Engineer: The target is a GntR C-terminal domain-containing protein. Where does our 69-residue minibinder sit on it?

Target sequence: MFNEQVRAILGARALLDDNDPRIESKWEELTEILSRDENLTLGFIQVCTKTELMFLSEVFEEIAYNLQSKRYIELLYSLDKRYPDLDLKRHIEVAESYMD

Starting binder: SASGRPITREDLRDALLAIEENGVAVLDDGTLMDAAQFKAYVRAQFAAGNHHYVSKDYLEKIIRALEKQ

A model of the two together, with the target as the first chain:
Amino acid sequence: MFNEQVRAILGARALLDDNDPRIESKWEELTEILSRDENLTLGFIQVCTKTELMFLSEVFEEIAYNLQSKRYIELLYSLDKRYPDLDLKRHIEVAESYMD
Amino acid sequence: SASGRPITREDLRDALLAIEENGVAVLDDGTLMDAAQFKAYVRAQFAAGNHHYVSKDYLEKIIRALEKQ
């Protein structure tokens, strides 16, 4: 249910060209749903695909701001090590900057 | 970022990291800004509508991050 909803939003984002103005609404939808519950968000990120993680990286900092979760940041760094070709490090560093 | 030099989320991310790392962000014209100066600049650009895909909610979050600098 939760994971299916997140995947639907990521799938819709994936269909948009980078210049499509509808991208902003998908960022807002992703941020809202992934800010609801720390455990649900961590659970999804652990099982998401590489492509899904790439698009999710566009909102890493917004989720970090809303959840204020060190576990979330730690999980993101572990995924950076797993998928070094995604160049997640800068996105994660920005997300860390949003932590109090 | 795209043409027309409105502020993008990527510009904000780059500036935040530069301020954290070096104390200043460098604008395209070479202007140096610390966290307080950049915060005022971003508020002015947003008020003028000179931004691309930066929501009010995102602006609030980036401002909060800059205030920690």
């Amino acid at each position: 249910m939760f994971n299916e909803q997140v995947r639907a939003i990521l799938g819709a984002r994936a269909l948009l060209d980078d210049n499509d103005p509808r991208i902003e609404s998908k960022w807002e939808e992703l941020t809202e749903i992934l800010s609801r519950d720390e455990n649900l968000t961590l659970g999804f990120i652990q099982v998401c695909t590489k492509t899904e993680l790439m698009f999710l990286s566009e909102v890493f900092e917004e989720i970090a701001y809303n959840l204020q979760s060190k576990r979330y940041i730690e999980l993101l760094y572990s995924l950076d090590k797993r998928y070094p070709d995604l160049d997640l490090k800068r996105h994660i560093e920005v997300a860390e900057s949003y932590m109090d | 970022s795209a043409s027309g030099r409105p502020i993008t989320r990527e510009d904000l991310r780059d500036a935040l990291l530069a301020i954290e790392e070096n104390g200043v962000a460098v604008l395209d014209d070479g202007t140096l800004m610390d966290a307080a100066q950049f915060k005022a600049y971003v508020r002015a650009q947003f008020a003028a509508g000179n931004h691309h895909y930066v929501s009010k909610d995102y602006l609030e979050k980036i401002i909060r991050a800059l205030e920690k600098q």

Analyst: On a mostly helical, acidic surface that includes target E61 and E62 and the aromatic W27, Y65 and Y98. The binder faces it with helices 1 and 3 and a loop. All structures and binding effects here are computed, and none has been tested experimentally. Each variant is compared with the parent, the best design so far.

Engineer: Binder K61 lies against target E62, Y65 and Y98, forming a salt bridge with E62. Does K61->H weaken the interaction?

Analyst: Yes, it is predicted to. The variant has no reliable pose, so its contacts are unknown. Histidine is shorter and mostly neutral, and probably cannot match lysine's reach or charge.

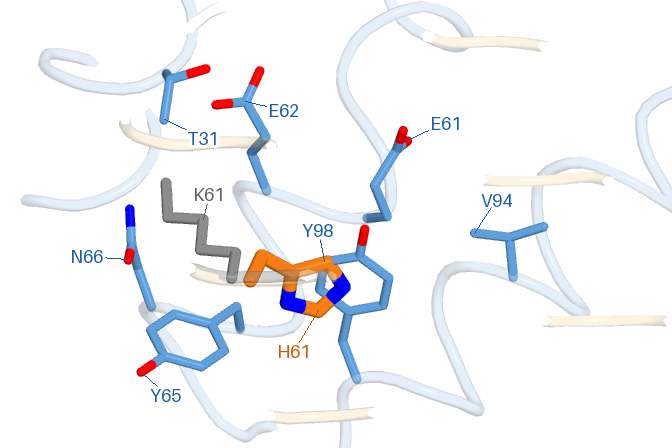
K61->H laid onto the parent's pose near target E62, Y65 and Y98, with the old side chain gray, the new one orange and target residues blue. Here and below, any dashes link polar atoms that lie close in one sampled model; the text follows the consensus of the predictions, so the two can differ.

Engineer: Binder E20 hydrogen-bonds to target S97. Does E20->D improve recognition?

Analyst: No, predicted recognition worsens, and the binder's placement becomes uncertain. Aspartate keeps the negative charge but may be too short to reach S97.

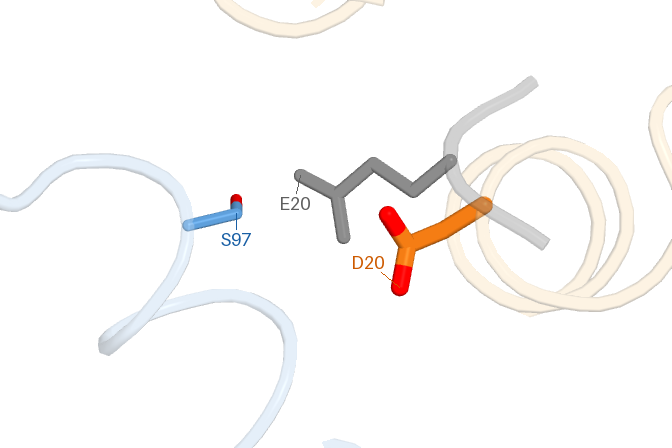
E20->D beside target S97.

Engineer: Binder A65 rests on target Y98. Does A65->Y hurt or help?

Analyst: It hurts modelled binding. No dependable pose emerges, but a bulky ring plausibly lacks room where a methyl group fits.

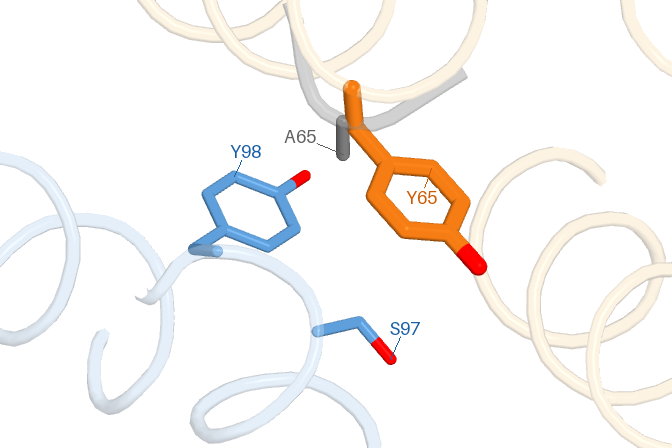
A65->Y laid onto the parent's pose beside target S97 and Y98.

Engineer: Back to binder K61, with its contacts to target E62, Y65 and Y98. Would you keep K61->Y or drop it?

Analyst: Drop it; binding is expected to suffer. Its contacts cannot be assigned with confidence. With both histidine and tyrosine falling short, this spot seems to prefer a flexible, positive side chain to a ring.

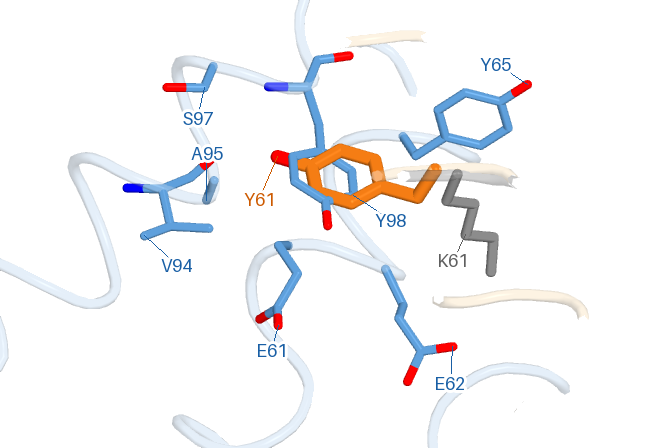
K61->Y laid onto the parent's pose near target E61, E62, Y65 and Y98.

Engineer: Does E20->K, reversing the charge of the binder residue bonded to target S97, weaken the interaction?

Analyst: No, the predicted interaction tightens greatly, and this variant becomes the parent. K20 keeps the S97 hydrogen bond. Binder K68 gains a salt bridge with target D100 and a bond to the Y98 backbone, while binder R9 loses its bond to the target's E58 backbone. A positive charge likely suits this acidic surface, with target E93 nearby.

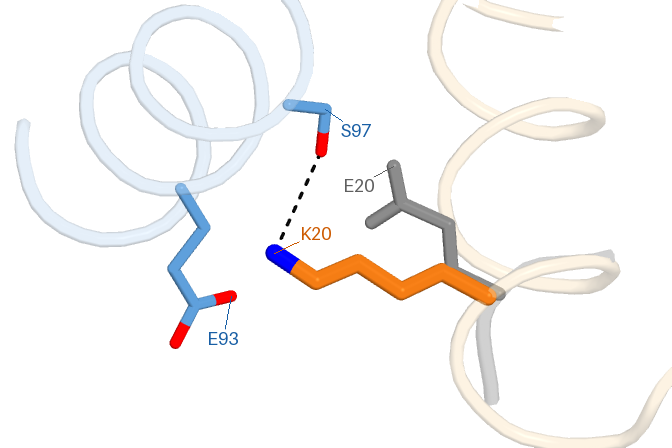
E20->K beside target E93 and S97.

Engineer: Binder K20 now holds that bond to target S97. Does K20->G improve recognition?

Analyst: No, computed recognition worsens. Glycine makes no lasting target contact, although binder R64 gains a salt bridge with target D100. Losing the side chain probably matters, and glycine may also loosen helix 1.

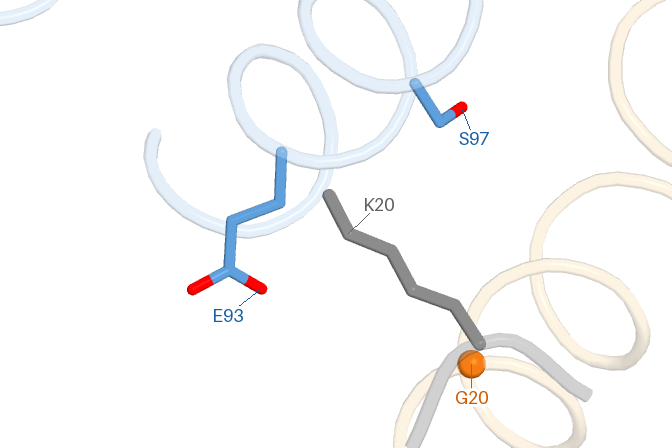
K20->G near target E93 and S97.

Engineer: Binder Y58 hydrogen-bonds to target E61 and lies against E61 and E62. Say whether Y58->I hurts or helps.

Analyst: It hurts, by prediction. Isoleucine only grazes E62 and has no hydroxyl to offer E61. Hydrogen bonds appear elsewhere, but binder S55 loses its bond to target E24, and binder I62 leaves target Y98. Tyrosine's length and polar tip both seem useful.

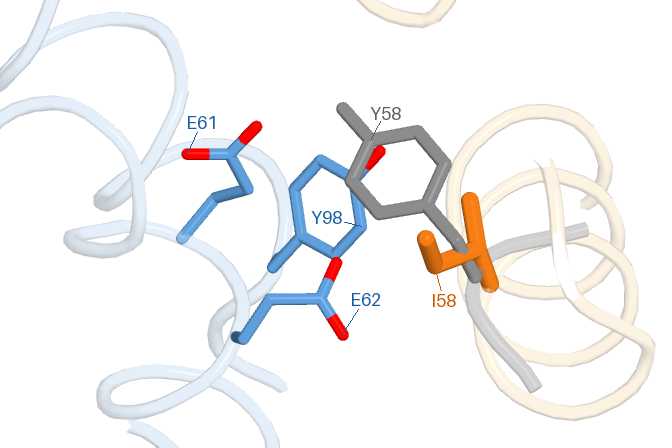
Y58->I with target E61, E62 and Y98.

Engineer: Binder R9 leans on target W27 and forms a salt bridge with E62. Keep R9->I or drop it?

Analyst: Drop it; predicted binding suffers badly. Isoleucine still meets W27, but the salt bridge goes, as do hydrogen bonds from the binder's loop to target D20 and E24. Hydrophobic contact alone apparently cannot replace arginine.

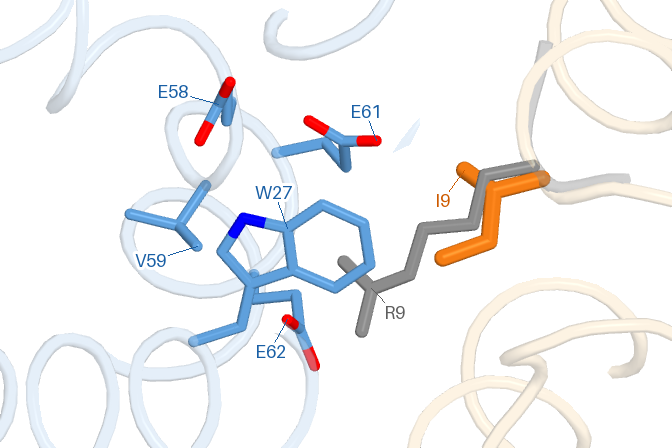
R9->I with target W27, E58, E61 and E62.

Engineer: In that loop, binder Y53 covers target P21 and W27 and hydrogen-bonds to the backbone of N19 and D20. Does Y53->L weaken the interaction?

Analyst: No, the modelled interaction tightens, and the mutation joins the parent. Leucine keeps the P21 and W27 packing without those bonds, suggesting that nonpolar fit matters most here. Other contacts shift too: binder H52 meets target N19 and binder R64 pairs with target D100, while binder K61 loses its bridge to target E62.

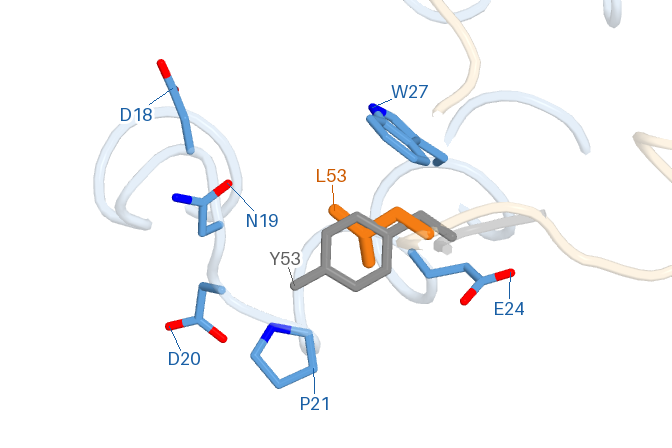
Y53->L with target N19, D20, P21 and W27.

Engineer: Binder L17 nestles against target R90, E93 and V94. Does L17->Y give better recognition?

Analyst: No, predicted recognition is far worse. Tyrosine retains R90 and E93 but loses V94. Its larger, flat ring probably cannot settle against that valine as leucine does.

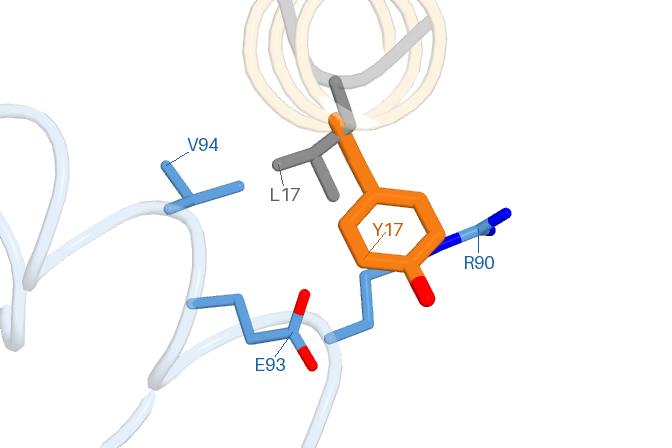
L17->Y with target R90, E93 and V94.

Engineer: Does A65->L, enlarging the binder alanine that touches target Y98, hurt or help?

Analyst: It hurts computed binding severely. Leucine still touches Y98, and some contacts form elsewhere, but binder L17 loses target R90 and E93, and binder R13 loses target H91. Together with the tyrosine variant, this suggests that bulk here disturbs how the binder seats.

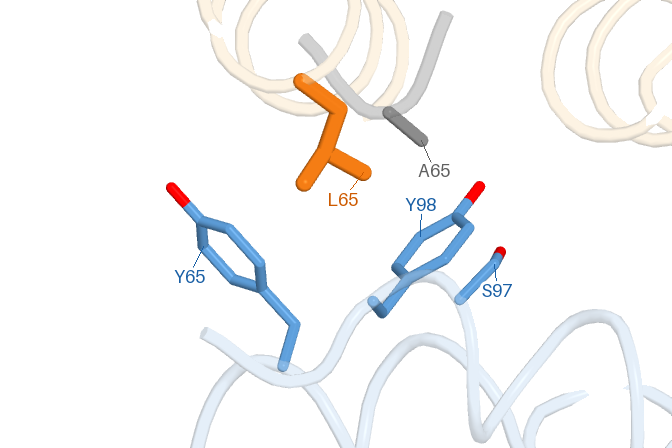
A65->L with target Y65, S97 and Y98.

Engineer: Binder I62 also sits against target Y98. Would you keep I62->F?

Analyst: Keep it; predicted binding improves, making this the parent. Phenylalanine itself only brushes Y98, so direct contact doesn't explain the gain. Binder L16 gains packing against target S97 and Y98, and binder S55 against target E24, while a few other contacts lapse. The ring may help indirectly by adjusting how the binder's helices sit.

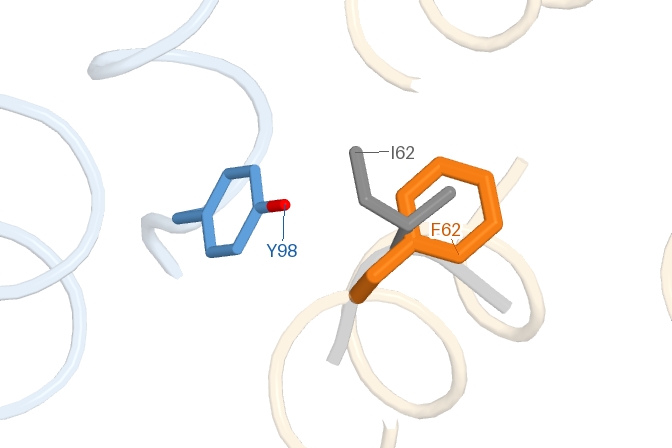
I62->F beside target Y98.

Engineer: Binder R9 still contacts target W27 and pairs with E62. Does R9->A weaken the interaction?

Analyst: Yes, the expected interaction is weaker. Alanine holds no stable target contact, and binder S55 again loses its bond to target E24. Both replacements suggest that arginine supplies a useful charge and helps position the loop.

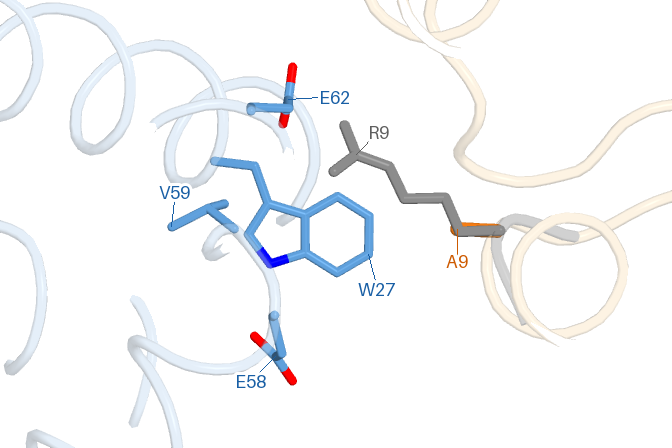
R9->A with target W27, E58, V59 and E62.

Engineer: Binder E10 has only a glancing contact with target H91. Does E10->W improve recognition?

Analyst: No, predicted recognition is about the same, so the parent keeps E10. Tryptophan reaches target W27 and E58, but binder S55 loses target E24, and target R90 trades its salt bridge from binder D14 to E21. The gains and losses may cancel.

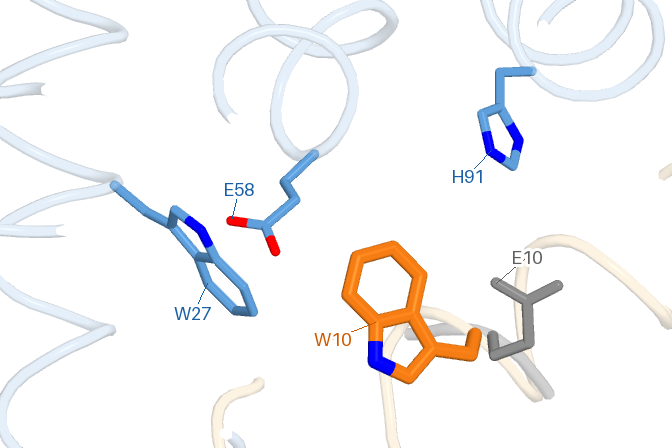
E10->W with target W27, E58 and H91.

Engineer: In this parent, binder K20 only skims target E93 and S97. Say whether K20->L hurts or helps.

Analyst: It hurts modelled binding greatly. Leucine scarcely reaches S97, and binder L16 loses its packing there. Such small contact changes don't explain so large a drop. Lysine's charge may attract the acidic surface without needing a fixed salt bridge.

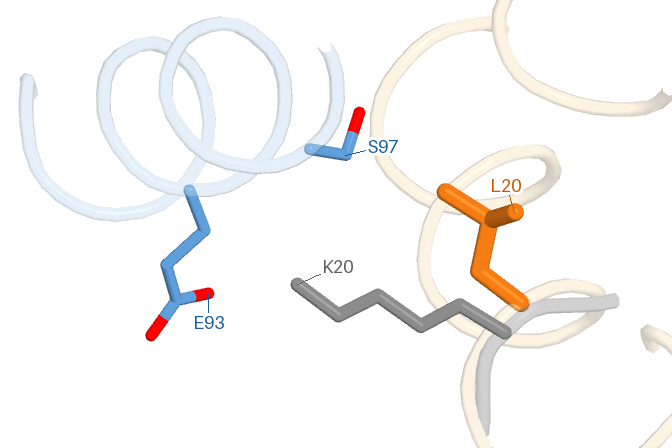
K20->L near target E93 and S97.

Engineer: Binder R13 forms a salt bridge with target E61, bonds to the E58 backbone and lies against V94. Keep R13->A or drop it?

Analyst: Either way; predicted binding hardly shifts, and the parent retains R13. Alanine keeps the V94 contact without either polar interaction, and binder K61 loses its packing against target E62. Those polar bonds may only just repay the cost of stripping water from arginine.

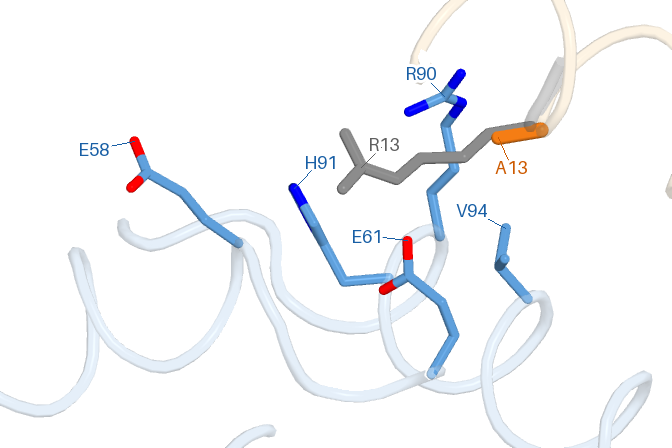
R13->A with target E58, E61 and V94.

Engineer: Which design ranks best overall?

Analyst: E20->K + Y53->L + I62->F. It is predicted to bind far better than the start, with a confidently modelled interface.

Its sequence: SASGRPITREDLRDALLAIKENGVAVLDDGTLMDAAQFKAYVRAQFAAGNHHLVSKDYLEKFIRALEKQ

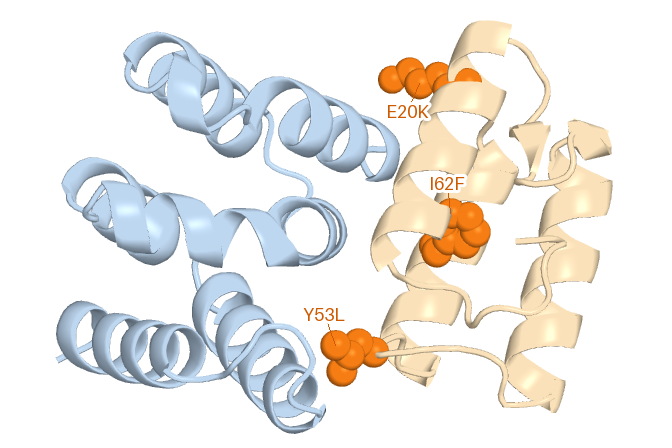
The final complex, with the target pale blue, the binder pale orange and the side chains of E20->K + Y53->L + I62->F as orange spheres.

Engineer: What does this target want from a binder?

Analyst: The predictions favor positive charge at particular binder positions: arginine at 9 and lysine at 61 beside target E62, and lysine at 20 near target E93 and S97. They also favor well-fitted packing, with leucine at 17 against target V94, leucine at 53 against target P21 and W27, and tyrosine at 58 reaching target E61. Phenylalanine is preferred at binder position 62, perhaps indirectly, and alanine at 65 against target Y98.

They disfavor rings at binder positions 17 and 61, bulk at 65, a shorter nonpolar residue at 58, and loss of the positive charge at 9 or 20. Positions 10 and 13 each tolerate the mutation tried, so a residue's visible contacts alone are a poor guide to its predicted contribution.